Scientist: The target is bacterial 6-carboxy-5,6,7,8-tetrahydropterin synthase.

Target sequence: MYKLNVTDSFSAAHRLCGYEGACKNLHGHNWKVRIAITCSQLDEIGMALDYGIIKKALAEVLESLDHQYLNDLEALNGMNPTSENLARHIFMELSKQITKPGCKVAEVEIFESERSSVVYTND

Starting minibinder: GETKAERDVRELLQVTDRLAELLVEDAGATEEYFEWIQNMRLDGAAKKGASEAVFEAVRQKMAAALAEHRRLHQ

Predicted starting complex, target first:
């Protein structure tokens, strides 16, 4: 089993809203995103999956979030744009794009800052 | 109707207006946050190939918002 890691980032603004609609103040983040793809086999030249394919897939998923006000994005369907919900969203969208047999998205990690991150896995 | 390019500009400026409004309402918003939001909007405009007029509109909206914030909270 091989685990391939790729990182990228996006910048956006959001507010986190409570149960009765009360929202915290607007703030922005430069989110660093790390993903892990697991692959069970190598091809005849010893590669699990081309990093260019992974990088392109991740960039396409992040483009929909990048430079936006996350709370108004229809793709998030009204969910609070917490790092947790963003990680799950990215995981689900990226999984649609990684279709090579024996490979799957295993982890999405989002760093809200250098000192804190959340990892989503499909367990 | 509206072309794709015209819609992209309208939506870009609408999001900028929305963010500016939220910053004006926030008594604790710093000049650093206004600058961060402005830079993020300008970077987004650049990625869409926006005209210099659009860049100037973003800058004017953010400058007006900062001035209004100062008037309301200082």
């Amino acid at each position: 089993m091989y685990k391939l890691n790729v990182t990228d980032s996006f910048s956006a603004a959001h507010r986190l809203c409570g149960y009765e609609g009360a929202c915290k103040n607007l703030h922005g983040h430069n989110w660093k995103v790390r993903i892990a793809i697991t692959c069970s086999q190598l091809d005849e030249i010893g590669m699990a999956l081309d990093y260019g394919i992974i990088k392109k897939a991740l960039a396409e998923v992040l483009e929909s979030l990048d430079h936006q006000y996350l709370n108004d994005l229809e793709a998030l369907n009204g969910m609070n744009p917490t790092s947790e919900n963003l990680a799950r969203h990215i995981f689900m969208e990226l999984s649609k794009q990684i279709t090579k047999p024996g490979c799957k998205v295993a982890e999405v990690e989002i760093f809200e800052s250098e000192r804190s991150s959340v990892v989503y896995t499909n367990d | 109707g509206e072309t794709k390019a015209e819609r992209d500009v309208r939506e870009l400026l609408q999001v900028t207006d929305r963010l500016a409004e939220l910053l004006v309402e926030d008594a604790g918003a710093t000049e650093e946050y206004f600058e961060w939001i402005q830079n993020m909007r300008l970077d987004g405009a650049a990625k869409k190939g926006a005209s210099e007029a659009v860049f100037e509109a973003v800058r004017q909206k953010m400058a007006a918002a900062l001035a209004e914030h100062r008037r309301l909270h200082q």

Colleague: The structures are computed, not measured, as is every verdict on whether a change strengthens, weakens or maintains binding.

Scientist: Take R to L at position 18 and L to I at position 23, in the binder's first helix. R18 lies against target Y69 and forms a salt bridge with target D72, while L23 touches target L26. What happens?

Colleague: Affinity is expected to fall sharply, so the starting design remains the current lead. No reliable bound arrangement emerges. Leucine cannot pair with aspartate and isoleucine branches closer to the backbone, so either could be responsible.

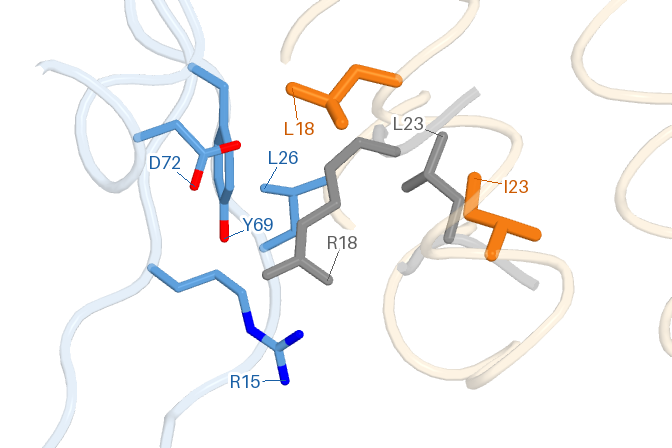
R to L at position 18 and L to I at position 23 near target L26, Y69 and D72, with old side chains gray, new ones orange and target residues blue. The close-ups each come from a single predicted structure, whose polar contacts are dashed; some don't hold up in repeat predictions, and the text doesn't count them.

Scientist: What about V to T at position 15 and R to M at position 41? V15 grazes target Y69, and R41, in the second helix, hydrogen-bonds to the backbone of target H67.

Colleague: This mutant is expected to enhance affinity and becomes the current lead. T15 settles against target Q68, M41 only brushes H67, and binder K4 gains a salt bridge with target E63. Threonine may suit its polar neighbor better than valine, though the credit cannot be divided.

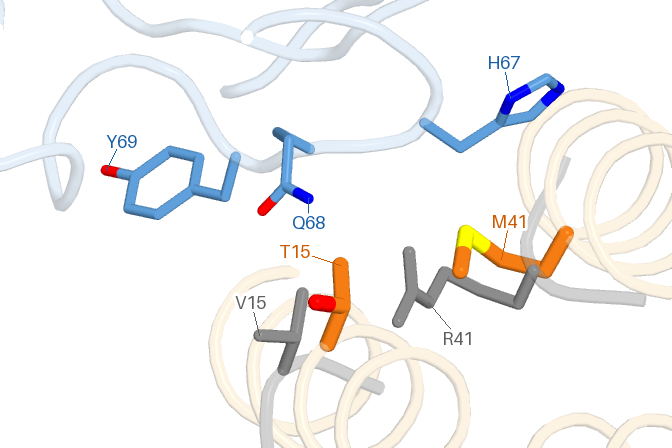
V to T at position 15 and R to M at position 41, beside target H67, Q68 and Y69.

Scientist: And R to Q at position 18 with L to I at position 22? R18 holds target Y69 and D72, and L22 rests on target L26 and Y69.

Colleague: The pair is expected to reduce affinity. I22 keeps those contacts and adds target R15. Q18 still meets Y69, but its neutral hydrogen bond to D72 may be a poor replacement for the salt bridge.

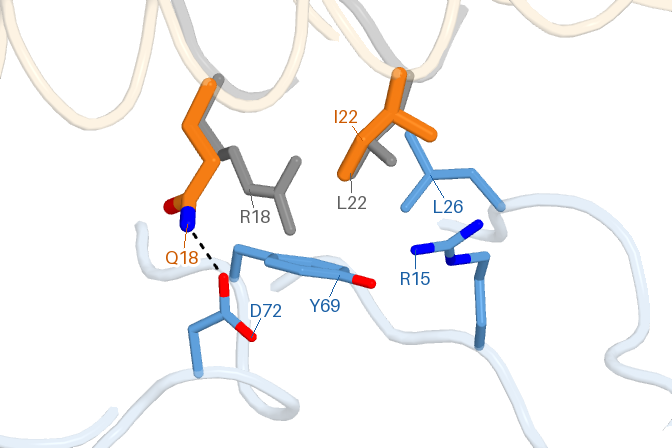
R to Q at position 18 and L to I at position 22, with target R15, L26, Y69 and D72.

Scientist: In the second helix, W36 covers target G28 and H29, and M41 skims target H67. How does W to N at position 36 with M to T at position 41 fare?

Colleague: Expected affinity is about unchanged, and the lead stays. N36 hydrogen-bonds to the backbone of target G28, and T41 remains peripheral. The binder shifts, losing the salt bridge from its K47 to target D66 but gaining contacts between its first helix and H67, which may compensate.

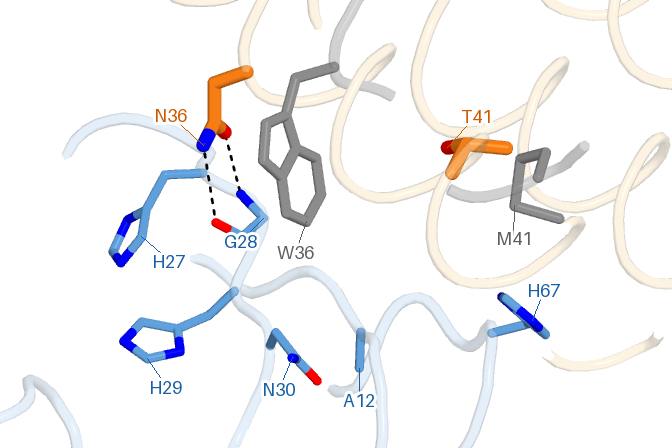
W to N at position 36 and M to T at position 41, near target G28, H29 and H67.

Scientist: Suppose we take R to F at position 18 and L to Y at position 22. Both original residues touch target Y69, with R18 also reaching target D72 and L22 target L26.

Colleague: A large reduction in affinity is expected, with no dependable placement of the binder. The rings may crowd this patch, and phenylalanine offers D72 no charge.

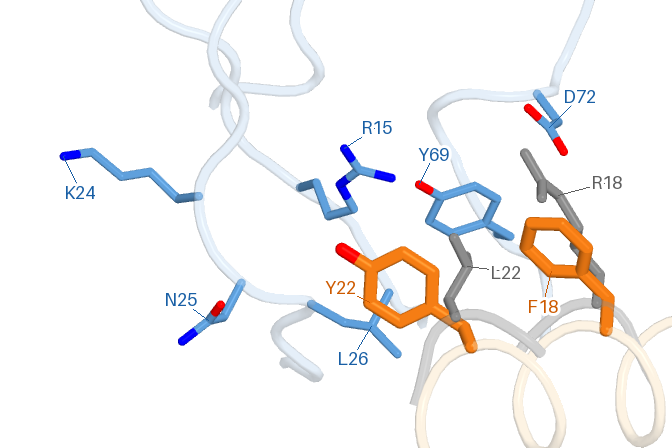
R to F at position 18 and L to Y at position 22, around target L26, Y69 and D72.

Scientist: What of L to G at position 22 and L to H at position 23? Both leucines contact target L26, and L22 also meets target Y69.

Colleague: This is expected to reduce affinity greatly, and the bound position is again uncertain. Glycine removes a side chain and tends to destabilize helices, while histidine is more polar, so the hydrophobic patch probably suffers.

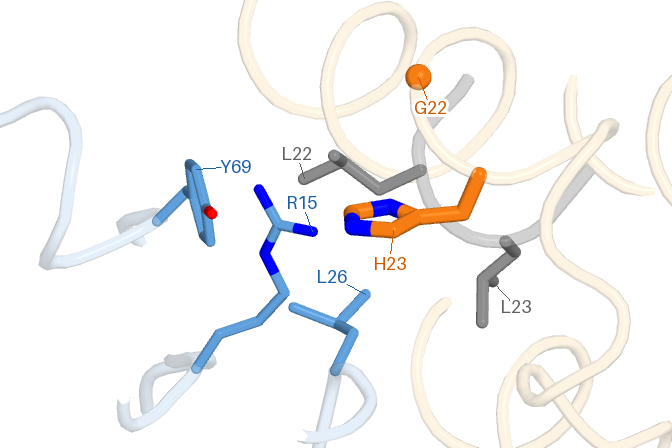
L to G at position 22 and L to H at position 23, overlaid on the earlier design's pose, with target R15, L26 and Y69.

Scientist: Consider G to R at position 44 and K to S at position 47, in the second helix. The G44 backbone hydrogen-bonds to target H67, while K47 lies against H67 and pairs with target D66.

Colleague: Lower affinity is expected. R44 touches H67 and bridges to target E63, but binder K4 loses its own bridge there, and S47 makes no lasting contact. The arginine seems merely to take over a partner, while D66 loses one.

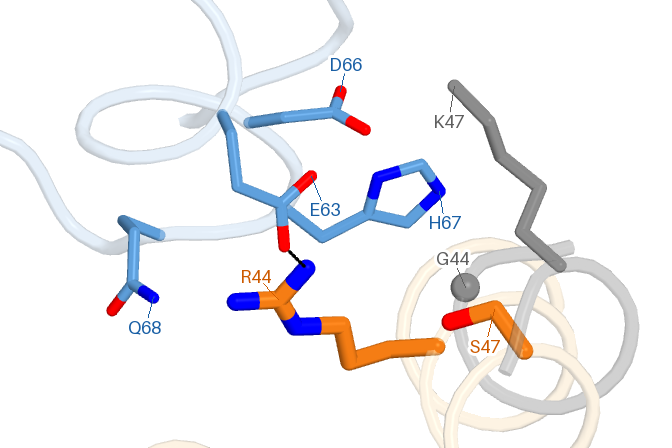
G to R at position 44 and K to S at position 47, facing target E63, D66 and H67.

Scientist: How about W to N at position 36 with M to Y at position 40? W36 sits on target G28 and H29, and M40 on target S11, A12 and H67.

Colleague: The mutant is expected to reduce affinity severely. N36 hydrogen-bonds to the G28 backbone, and Y40 to the backbones of target S11 and A13, but binder D26 and K47 lose their partners. Since N36 was tolerated earlier, suspicion falls on the tyrosine, whose rigid bulk may displace the binder.

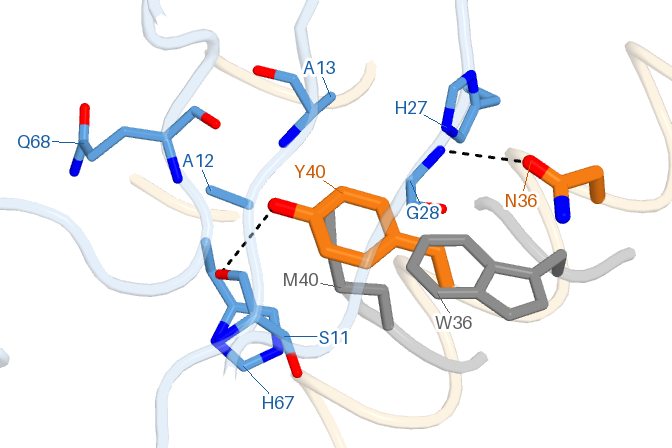
W to N at position 36 and M to Y at position 40, with target S11, A12, A13, G28 and H67.

Scientist: And L to F at position 22 with K to R at position 48? L22 contacts target L26 and Y69, while K48 hardly reaches target E63.

Colleague: Together they are expected to reduce affinity. F22 keeps the leucine's partners and adds target R15, while R48 makes only glancing contacts. Binder R18 comes off Y69, perhaps nudged by the ring.

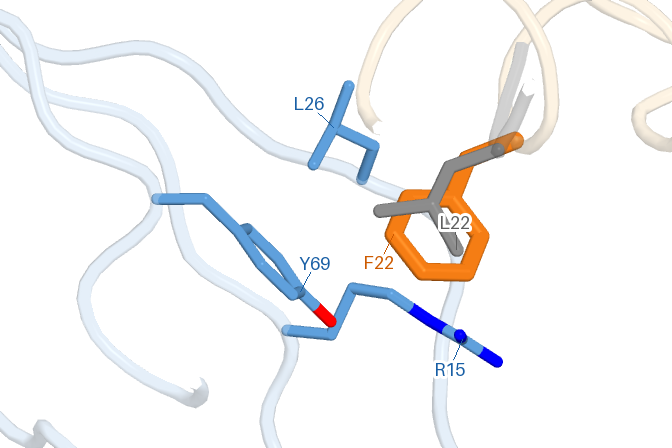
L to F at position 22, next to target R15, L26 and Y69.

Scientist: Take D to Q at position 26 and Y to G at position 33. Binder D26, in a loop, touches target N25. Y33, in the second helix, lies on target L26 and H27 and hydrogen-bonds to the backbone from L26 to G28.

Colleague: Enhanced affinity is expected, making this the current lead. Q26 keeps N25 and hydrogen-bonds to the backbone of target L26, plausibly because it is longer and can donate a hydrogen bond. G33 has no stable contact, so the tyrosine's interactions appear dispensable here.

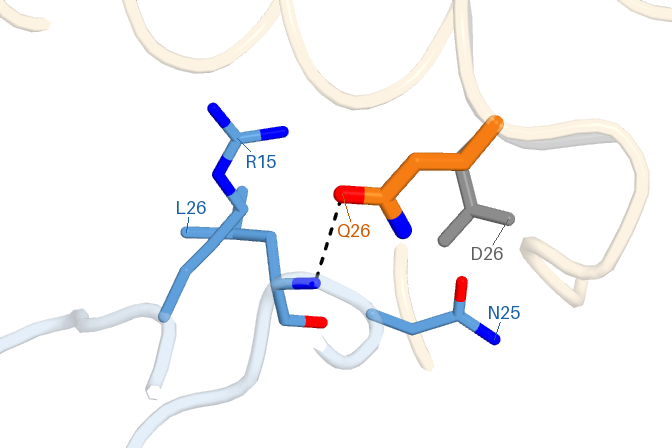
D to Q at position 26, alongside target R15, N25 and L26.

Scientist: What does G to R at position 44 do with A to V at position 67? The G44 backbone bonds to target H67, and binder A67, in the third helix, has no regular target contact.

Colleague: They are expected to roughly preserve affinity, so neither is kept. R44 hydrogen-bonds to target Q68 and the H67 backbone, and V67 stays off the interface. Binder T15, L19 and M40 each lose a contact, possibly cancelling the gain. This also hints that losing K47 was the trouble in the earlier R44 mutant.

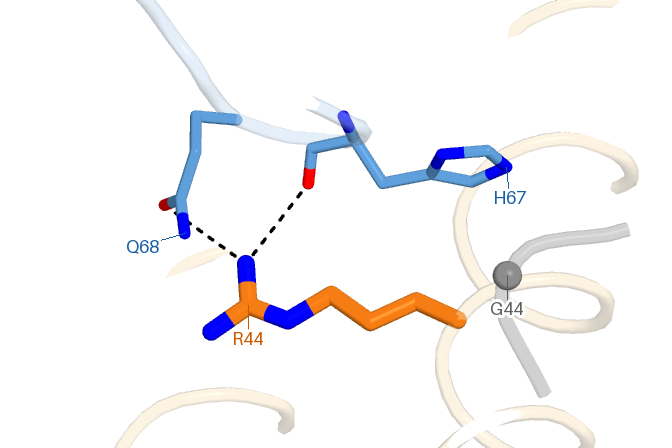
G to R at position 44, with target H67 and Q68.

Scientist: Then T to I at position 15 and M to K at position 41? T15 rests against target Q68, and M41 grazes target H67.

Colleague: Affinity is expected to decline. K41 hydrogen-bonds to the H67 backbone, but I15 only brushes the target, and binder K48 loses a salt bridge with target E63. The pair restores the starting chemistry, hydrophobic at 15 and positive at 41, which seems less suitable.

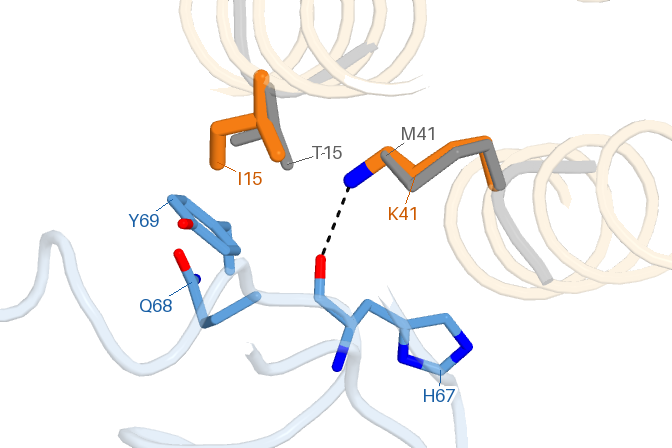
T to I at position 15 and M to K at position 41, near target H67, Q68 and Y69.

Scientist: What about L to M at position 19 and W to F at position 36? L19, in the first helix, touches target A13, L26 and Y69, and W36 covers target G28 and H29.

Colleague: These substitutions are expected to reduce affinity. M19 loses A13, while F36 keeps the tryptophan's partners and adds target N30. Binder M40 also loses its backbone hydrogen bond to target H67. Subtle differences in fit may matter, but the contacts single out neither substitution.

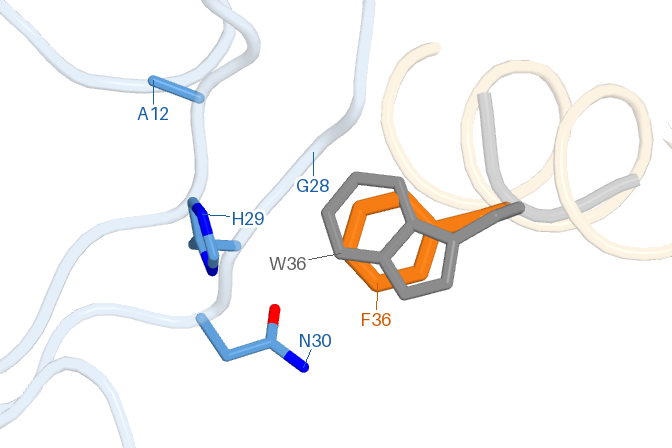
W to F at position 36, against target A12, G28, H29 and N30.

Scientist: And R to K at position 18 with I to S at position 37? R18 engages target Y69 and D72, while I37, in the second helix, skims target A13.

Colleague: The expectation is reduced affinity. K18 stays on Y69 but misses the salt bridge, and S37 has no persistent contact. Positive charge alone may not replace arginine's reach and forked tip, though serine could also loosen the packing.

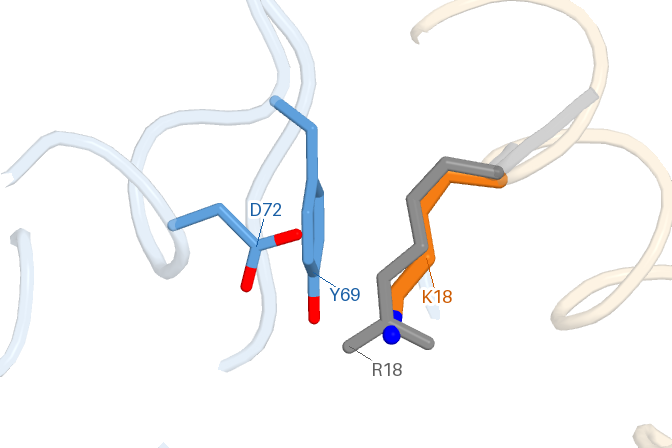
R to K at position 18, with target Y69 and D72.

Scientist: Consider W to T at position 36 and D to H at position 43. W36 lies over target G28 and H29, and D43, further along that helix, just reaches target H67.

Colleague: Affinity is expected to drop steeply. T36 scarcely meets G28, H43 remains marginal, and binder M40 no longer rests on H67. Threonine probably neither covers the surface like tryptophan nor bonds to the backbone like asparagine.

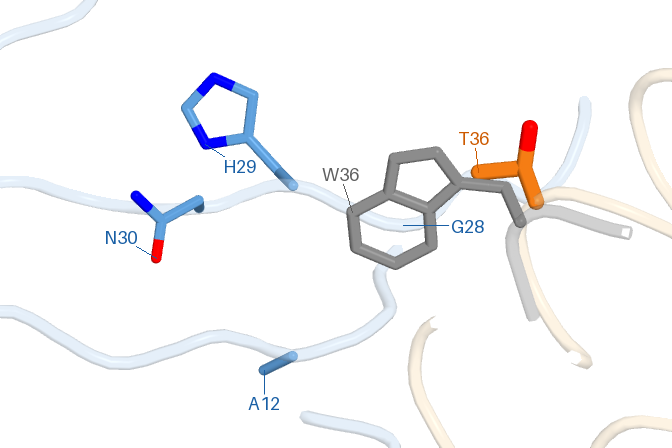
W to T at position 36, beside target A12, G28, H29 and N30.

Scientist: What follows from G to Q at position 28 and W to Q at position 36? Binder G28 is a loop residue without a steady partner, and W36 contacts target G28 and H29.

Colleague: That is expected to reduce affinity. Q28 hydrogen-bonds to target N25 and Q36 to the backbone of target G28, but the H29 contact disappears and binder M40 leaves target H67. The new bonds apparently fail to repay the lost packing.

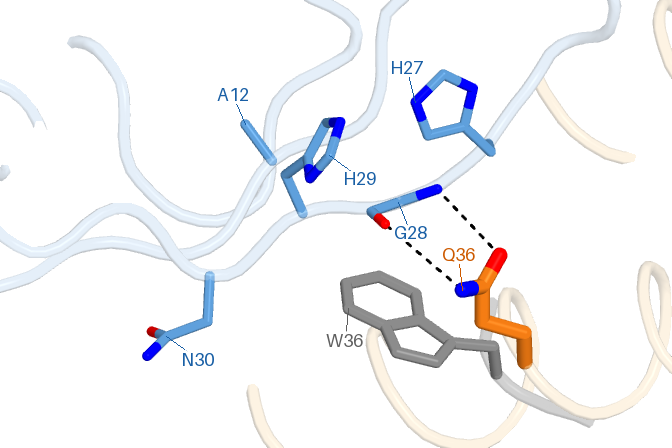
W to Q at position 36, with target H27, G28, H29 and N30.

Scientist: How about A to P at position 27, in the loop, and G to L at position 33? Neither original residue consistently touches the target.

Colleague: The mutant is expected to enhance affinity and takes over as the current lead. P27 stays clear of the target, L33 brushes target L26 and H27, and binder W36 gains target A12, though other contacts are lost. The contacts explain little here. Proline may stiffen the loop, and leucine may steady the helix.

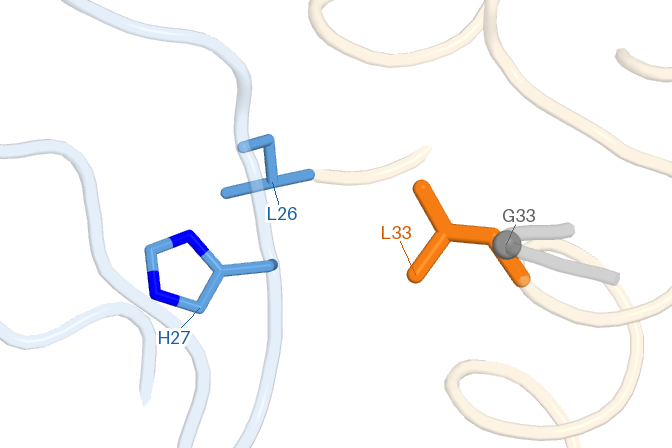
G to L at position 33, near target L26 and H27.

Scientist: Take K to T at position 4 with W to Q at position 36. K4, in the first helix, grazes target E63, and W36 now spans target S11, A12, G28 and H29.

Colleague: A major loss of affinity is expected. T4 has no stable partner, and Q36 retains only G28, hydrogen-bonding to its backbone. Giving up the ring's broad coverage is the likelier cause.

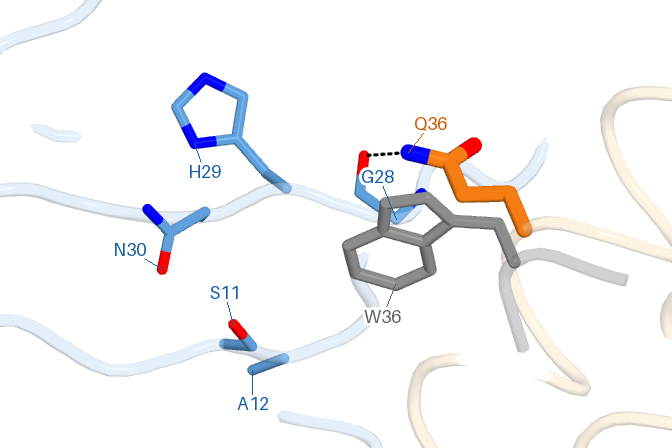
W to Q at position 36, among target S11, A12, G28 and H29.

Scientist: And K to R at position 4 with R to N at position 18? K4 lightly touches target E63. R18 holds target Y69 and D72, though it sits near the like charge of target R15.

Colleague: This is expected to reduce affinity substantially. R4 stays marginal. N18 hydrogen-bonds to D72 but loses Y69, and binder T15 leaves target Q68. Asparagine seems too short, and lacks the charge, to do both of arginine's jobs.

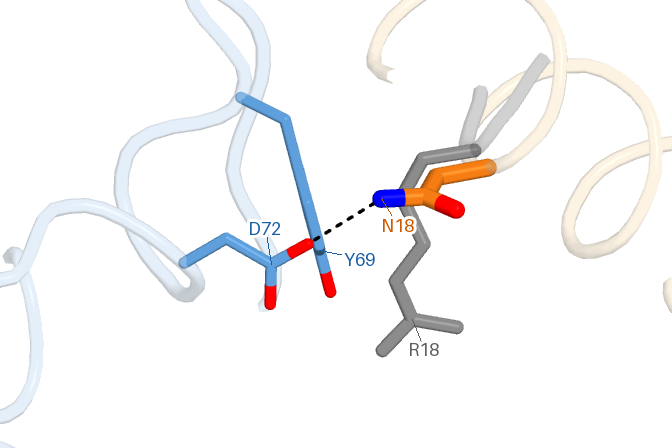
R to N at position 18, facing target Y69 and D72.

Scientist: Which design comes out best overall?

Colleague: The current lead, with T15, Q26, P27, L33 and M41. It is expected to enhance affinity greatly over the start, and its interface is predicted with confidence.

Final sequence: GETKAERDVRELLQTTDRLAELLVEQPGATEELFEWIQNMMLDGAAKKGASEAVFEAVRQKMAAALAEHRRLHQ

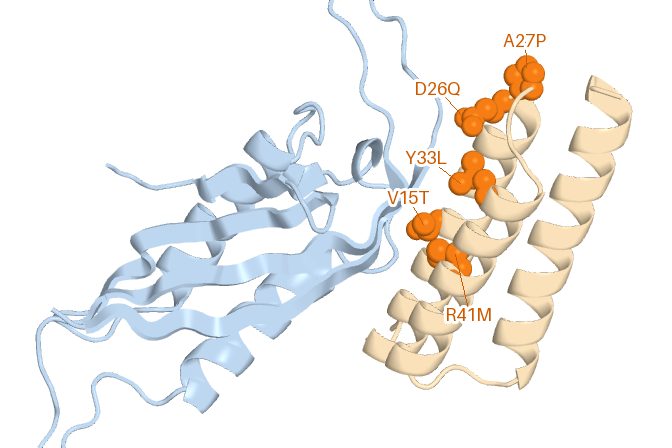
The whole final complex, with the target pale blue, the binder pale orange and side chains that differ from the start as orange spheres.

Scientist: So what does this target want from a binder?

Colleague: Substitutions came in pairs, so individual preferences are inferences. The predictions favor arginine at 18, lying on target Y69 and pairing with target D72, and leucines at 19, 22 and 23 around target L26 and Y69. They favor tryptophan at 36 over target S11, A12, G28 and H29, and flexible methionine at 40 reaching target H67. At the edges, lysines at 47 and 48 complement target D66 and E63, while threonine at 15 and glutamine at 26 provide neutral polar contacts. Methionine at 41, proline at 27 and leucine at 33 accompany gains with little direct contact.

The predictions argue against replacing R18, putting aromatics at 22 or 40, or removing the charge at 47. Shrinking W36 is also risky, as only one asparagine mutant held level, with a shifted pose. New hydrogen bonds are seldom worth sacrificing packing or a salt bridge.